Designing a minibinder for a DUF1496 protein

A tyrosine sits in the loop just beyond an exposed strand of the target, a DUF1496 domain-containing protein from Pseudomonadota. The starting design, a 66-residue minibinder, pairs its third strand with that exposed strand and lays a helix alongside. All structures are computed, and each verdict reflects a predicted interface rather than a measured affinity.

Target: MIRGLLLVAAMGGATASDDAKDLAKALAGRTPGKPETCVSPSRVGAPQVIGDHTLLYRDGGRIWRNDLPDGCPGLDDDAIVVTEVYGGQLCRNDQFYTLERTGSTIPGPRCRLGSFVPWDKPR

Starting design: VEVLEDDELGERVRVVMEGKTVFVFVDEDISDEEKMEILRRVLRRLKEEGIDLSNLQIIFFKQKNQ

Backbone model:
């Protein structure tokens, strides 16, 4: 009598464990500083998406880590991030939504930015 | 540091691309329908230029004097 436990293979895509590894890799050698409310969108590049809870914005030698307080369903590592800005800066609680990289303009749900935590290498 | 020409929307919209960020300067009174049309045109133009849309950031800046 064979009692095989059939393991359903995990589907492709990012898992929570892979997200933690990606985050640790991106922030390796850095330490967090004081959270800020806003950053300049002209100084930072497009965010790197880590899972559906974290955006990383690069600013020269600094990485701004922004953890999304409510998460962002549908956020993935190649999504187009559309942010509406009212005061000339990307700020905590600014809303964004995503579009698929195919260029479809069917927006995902709205999500909001958290605070921006600077992660710098020791000097 | 690219400016996308937008002759169909006149001077109500200015689009500048730098790296993977597209800055879209619009009137604060712009409708949701007009924003979606701008998105369609921007994304279409970038695809026509062969630009990879993965991880693109689009930022709508609302301005008073457009």

Each round mutates the working design, the best so far. Mutated residues are the binder's, and the residues they contact are the target's.

Round 1. Met36 touches Thr105, Lys47 hydrogen-bonds to Thr102's backbone, and Ile58 pairs with Val81 and Thr83. Would swapping in M36I, K47F and I58P be an upgrade? Prediction: no, a large downgrade. Ile36 reaches Tyr97 and Pro107, but Phe47 has no stable partner and Pro58 loses the Val81 bond. Proline lacks an amide hydrogen, which probably weakens the strand pairing.

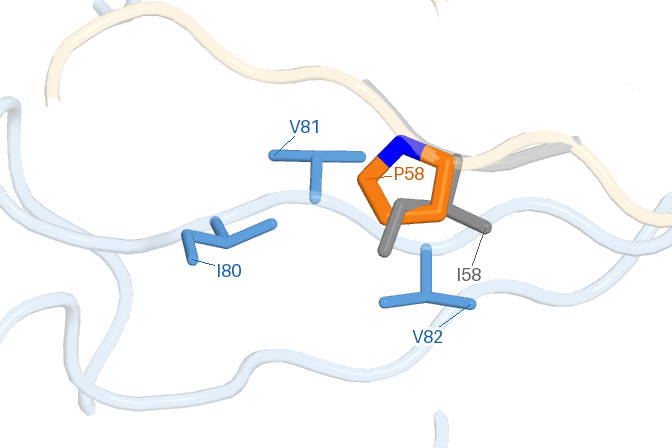
I58P near target Ile80, Val81 and Val82, with the old side chain gray, the new orange and the target blue. The close-ups each come from a single predicted structure, whose polar contacts are dashed; the discussion ignores those that don't recur across predictions.

Round 2. Gln57 rests on Ala46 and Pro47, and Phe61 on Pro41, Val85 and Gly88. What do Q57N and F61M do to binding? Prediction: they enhance it, and both enter the working design. The partners are unchanged, so contacts offer no explanation; a shorter amide or flexible methionine may simply fit better.

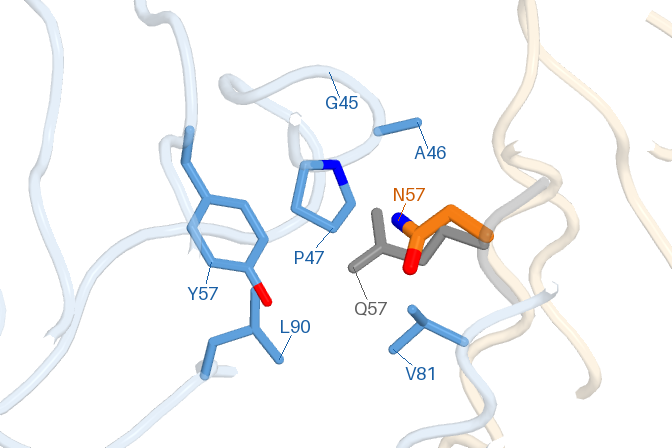
Q57N near target Ala46, Pro47 and Val81.

Round 3. Leu56 covers Ile80 and pairs with Val81, while Met61 lies against Pro41, Val85 and Gly88. Are L56Y and M61H harmful or helpful? Prediction: very harmful, apparently. Tyr56 abandons both partners and only grazes Ala46. His61 hydrogen-bonds to Gly88's backbone but leaves Pro41. Lost nonpolar packing and strand pairing are plausible causes.

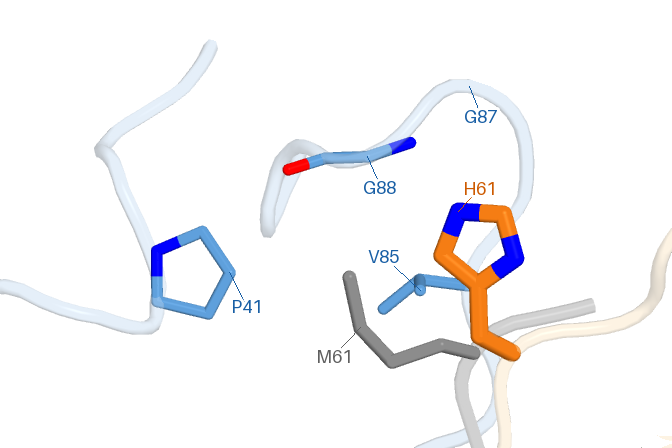
M61H near target Pro41, Val85 and Gly88.

Round 4. Lys20 brushes Ala46, Leu39 touches Tyr97, and Phe60 packs against Val82 and Glu84 while pairing with Thr83 and Val85. Is binding preserved, improved or reduced following K20E, L39Y and F60P? Prediction: greatly reduced. The binder shifts. Glu20 has no lasting contact, Tyr39 adds Val82 and Leu99, and Pro60 touches only Tyr86. Broken strand pairing again seems likely.

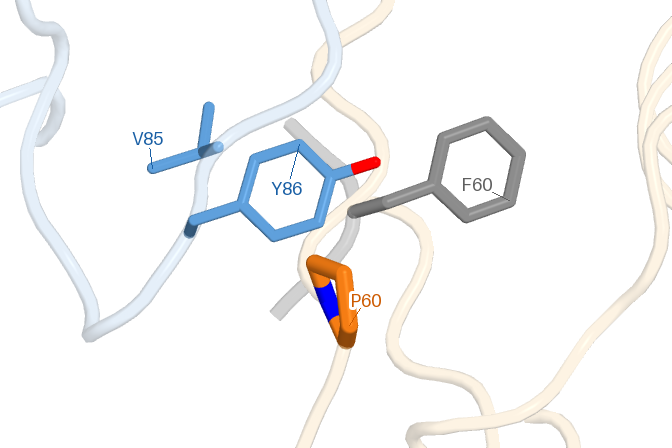
F60P near target Val85 and Tyr86, with the old binder overlaid on the new pose.

Round 5. Leu56 contacts Ile80 and Val81, and Asn57 contacts Ala46 and Pro47. Suppose L56I and N57I go in: is that an upgrade? Prediction: no, a steep downgrade. Ile57 adds Val81, but Ile56 leaves Ile80, and the binder's Asn55 loses its backbone bond with Asp78. Consecutive β-branched residues may fit poorly at the strand's entrance.

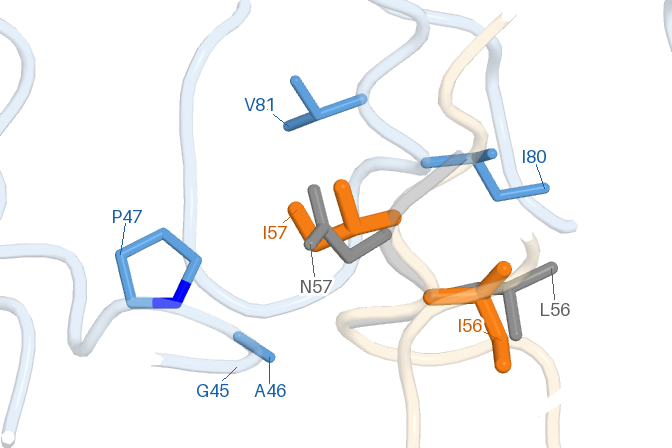
L56I and N57I near target Ala46, Pro47, Ile80 and Val81.

Round 6. Met36 touches Thr105, Asn55 hydrogen-bonds to the backbones of Asp77 and Asp78, and Ile59 covers Val85. How do M36H, N55R and I59S affect binding? Prediction: they impair it. His36 gains a hydrogen bond to Thr105, and Arg55 trades the Asp77 bond for a salt bridge with Asp78. Ser59 scarcely reaches Val85, a loss that may outweigh those polar gains.

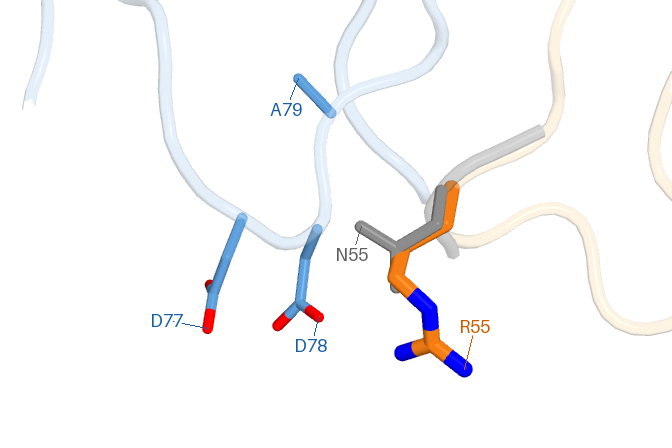
N55R near target Asp77 and Asp78.

Round 7. Phe23 lies against Pro41, and Asn55 bonds to Asp77 and Asp78. Do F23H and N55H harm or help? Prediction: they appear to harm. His55 keeps both bonds and adds packing, while His23 exchanges packing for a hydrogen bond to Pro41's backbone. That proline may prefer a nonpolar neighbor, though either mutation could be responsible.

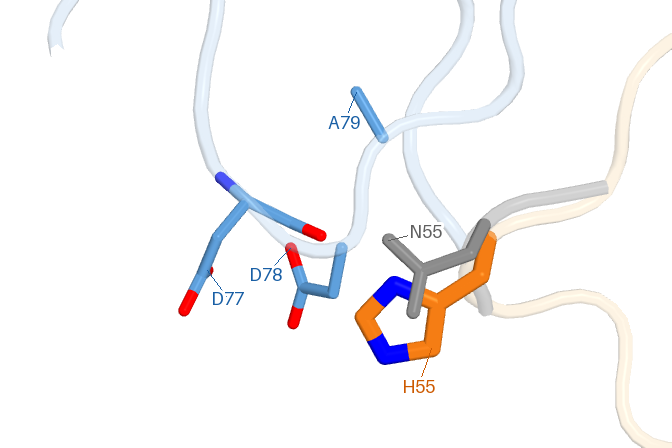
N55H near target Asp77 and Asp78.

Round 8. Arg12 and Val24 have no stable target contacts. Lys62 forms a salt bridge with Glu84, pairs with Val85, and both touches and hydrogen-bonds to Tyr86. Is binding preserved, improved or reduced after R12G, V24I and K62L? Prediction: improved, and all three join the working design. Leu62 keeps only the Val85 pairing and Tyr86 packing, and the binder's Glu28 also settles against Tyr86. Better coverage of that ring may help, although Gly12 and Ile24 could contribute indirectly.

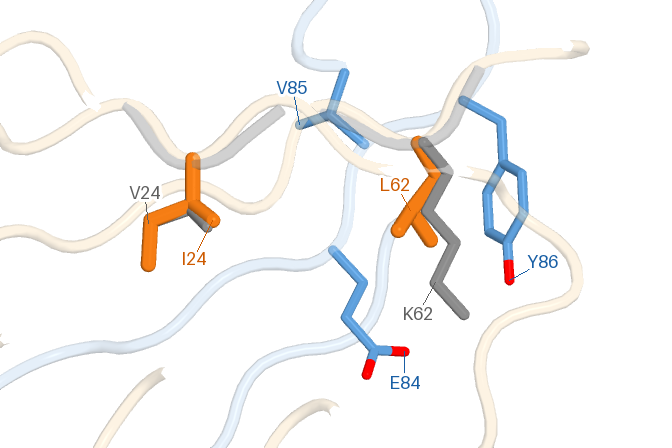
K62L and V24I, shown with target Glu84, Val85 and Tyr86.

Round 9. Asp32 sits near the similarly charged Glu84, and Asn55 bonds to Asp77 and Asp78. Would D32E and N55G be an upgrade? Prediction: no, more of a wash, so neither is kept. Glu32 stays near Glu84 but gains a salt bridge with Arg110, while Gly55 retains only the Asp78 backbone bond. The changes may be minor or may cancel.

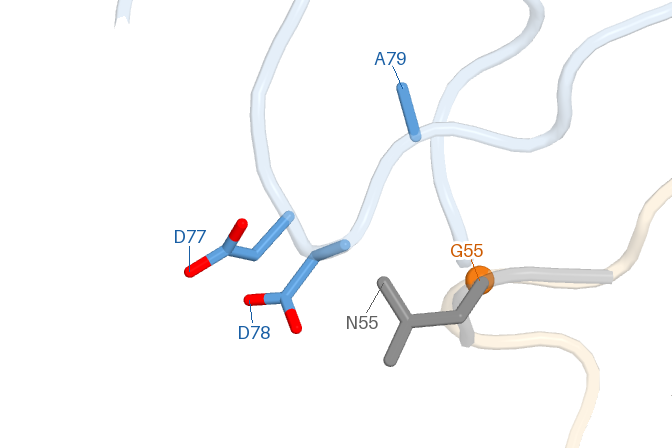
N55G near target Asp77 and Asp78.

Round 10. Val3 makes no regular target contact, Asn57 touches Ala46 and Pro47, and Leu62 contacts Val85 and Tyr86. What do V3I, N57Q and L62K do to binding? Prediction: they impair it severely. Gln57 keeps the same partners and Lys62 recovers the Glu84 salt bridge, but the binder's Glu28 leaves Tyr86. Two earlier mutations are reversed here, suggesting that at least one matters.

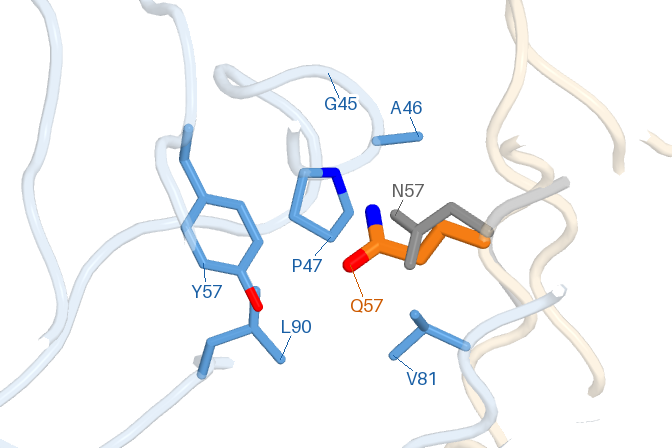
N57Q near target Ala46, Pro47 and Val81.

Round 11. Lys20 grazes Ala46, and Ser54 leans on Arg101. Are K20R and S54A harmful or helpful? Prediction: neither, apparently, and the working design stands. Both contacts persist, so the serine hydroxyl seems dispensable.

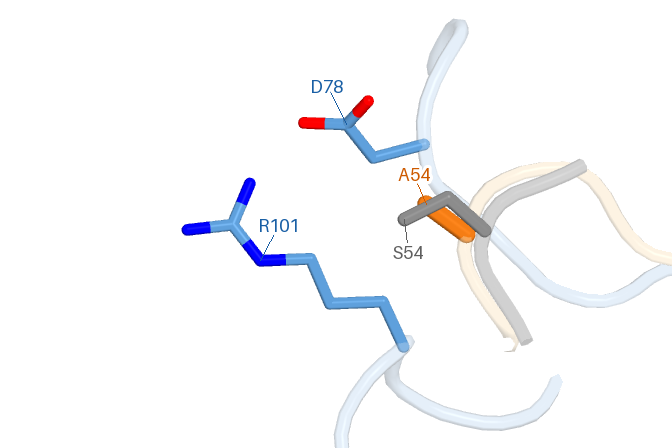
S54A near target Asp78 and Arg101.

Round 12. Leu43 touches Gly103, Lys47 bonds to Thr102, and Ser54 meets Arg101. Is binding preserved, improved or reduced following L43F, K47R and S54A? Prediction: preserved, with nothing carried forward. Ala54 keeps its contact and Arg47 loses its bond. Phe43 adds Ile80, Leu99 and Thr105, but the binder's Leu39 leaves Tyr97 and its Ile58 leaves Ile80. The ring seems merely to redistribute packing.

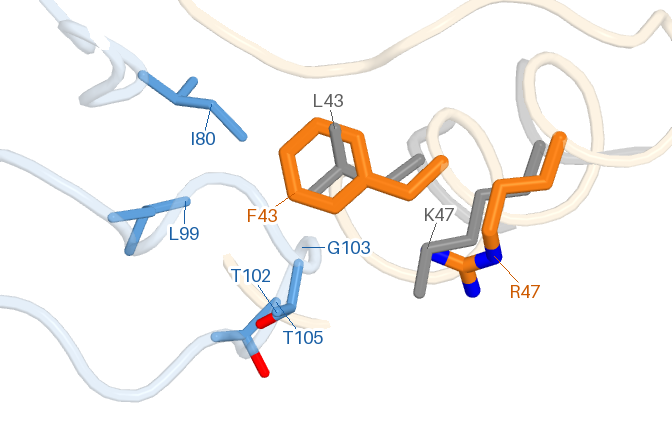
L43F and K47R near target Ile80, Leu99, Thr102, Gly103 and Thr105.

Round 13. Lys47 bonds to Thr102, and Asn55 to Asp77 and Asp78. Suppose someone swaps in K47R and N55G: is that an upgrade? Prediction: no, roughly a tie, and both are dropped. The Thr102 and Asp77 hydrogen bonds disappear, suggesting that neither contributes much, perhaps because water can replace them.

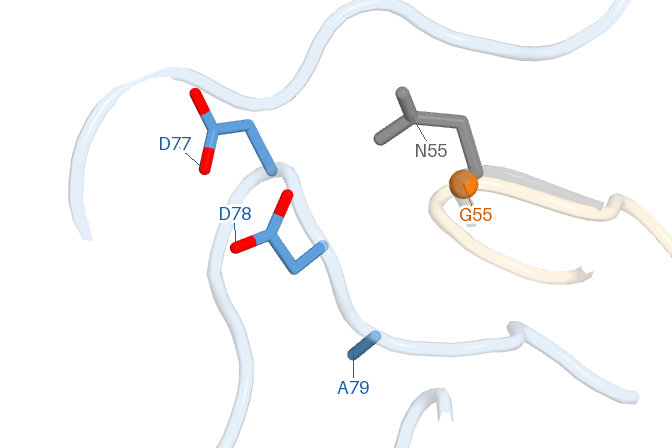
N55G beside target Asp77, Asp78 and Ala79.

Round 14. Asp32 neighbors Glu84, Leu43 touches Gly103, and Asn55 bonds to Asp77 and Asp78. How do D32E, L43F and N55G affect binding? Prediction: they leave it about unchanged, so the working design stays. Glu32 reaches Arg110, Gly55 keeps only Asp78, and Phe43 again gains contacts as its neighbors lose others. These exchanges probably balance.

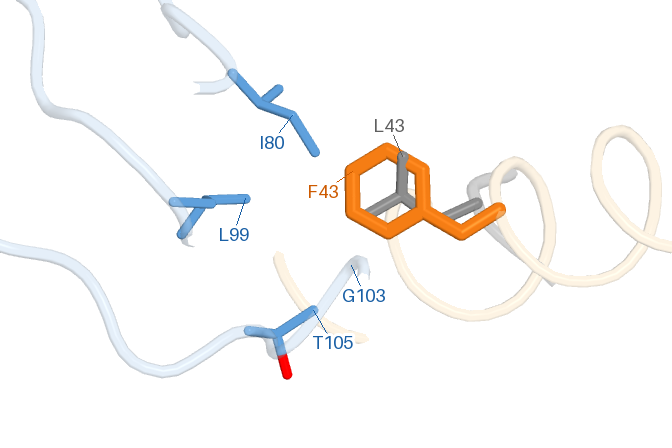
L43F near target Ile80, Leu99, Gly103 and Thr105.

Round 15. Glu18 has no consistent partner, Asn55 bonds to Asp77 and Asp78, and Leu62 contacts Val85 and Tyr86. Are E18I, N55F and L62A harmful or helpful? Prediction: very harmful, it seems. Phe55 touches both aspartates but bonds to neither. Ala62 keeps its partners, yet the binder's Glu28 leaves Tyr86. Both ends of the paired stretch may be loosened.

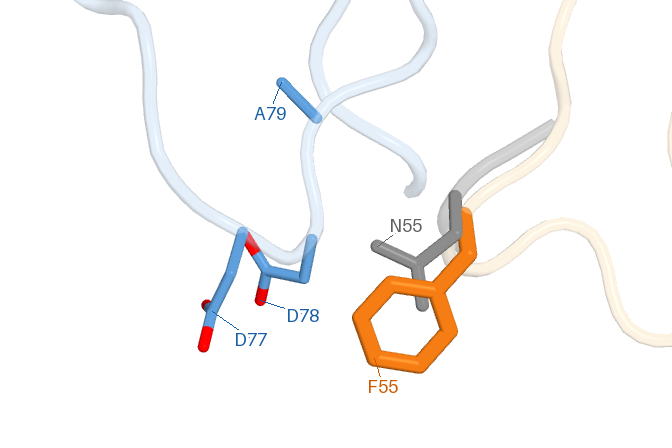
N55F near target Asp77 and Asp78.

Round 16. Lys47 bonds to Thr102, Ile58 covers Ile80 and Val82, and Leu62 contacts Val85 and Tyr86. Is binding preserved, improved or reduced after K47Y, I58A and L62I? Prediction: reduced. Tyr47 finds no stable partner, and Ala58 keeps its backbone pairing but loses Ile80. Ile62 retains its contacts, while the binder's Asp29 replaces Glu28 at Tyr86. Thinner packing at position 58 is one plausible cause.

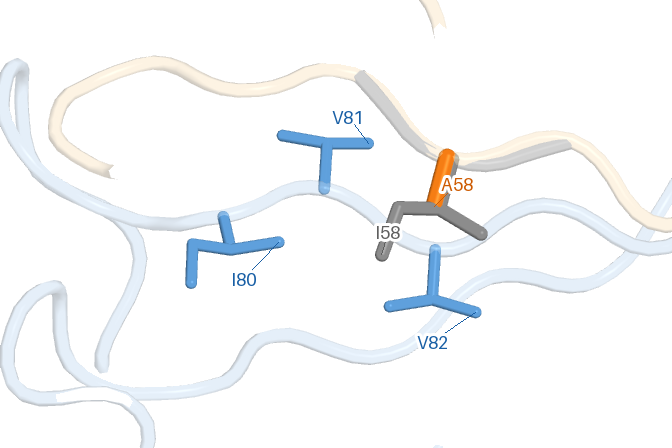
I58A near target Ile80, Val81 and Val82.

The best design comes from round 8 and carries R12G, V24I, Q57N, F61M and K62L. Its interface is confidently modelled and predicted to be far better than the starting one.

Final design: VEVLEDDELGEGVRVVMEGKTVFIFVDEDISDEEKMEILRRVLRRLKEEGIDLSNLNIIFMLQKNQ

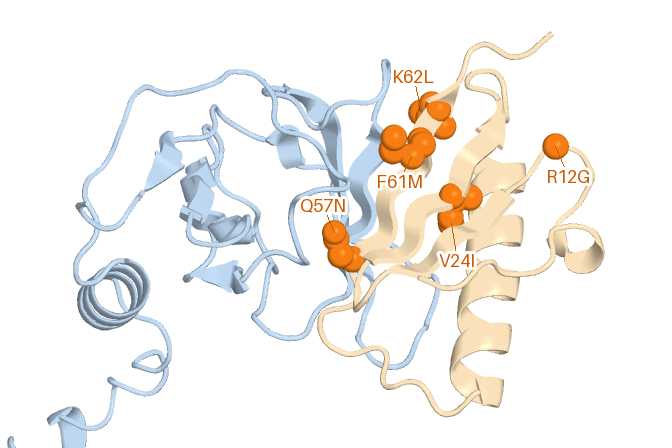
The final complex, with the target pale blue, the binder pale orange and mutated side chains as orange spheres.

The predictions favor unbroken backbone pairing of binder positions 56 to 62 with target Val81, Thr83 and Val85, preceded by a bond from position 55 to Asp78. They favor nonpolar side chains along it: binder Leu56 and Ile58 over target Ile80, Phe60 over Val82, Ile59 and Met61 over Val85, Phe23 against Pro41, and Leu62 against Tyr86. Asparagine appears to suit binder position 57, and asparagine or glycine position 55.

Designs with proline in the strand, bulky residues at 55, replacements for Leu56, or smaller or more polar residues at the packing positions are all predicted to fare worse, although these mutations always come in combination. Extra salt bridges and a larger ring at binder position 43 bring no evident predicted gain.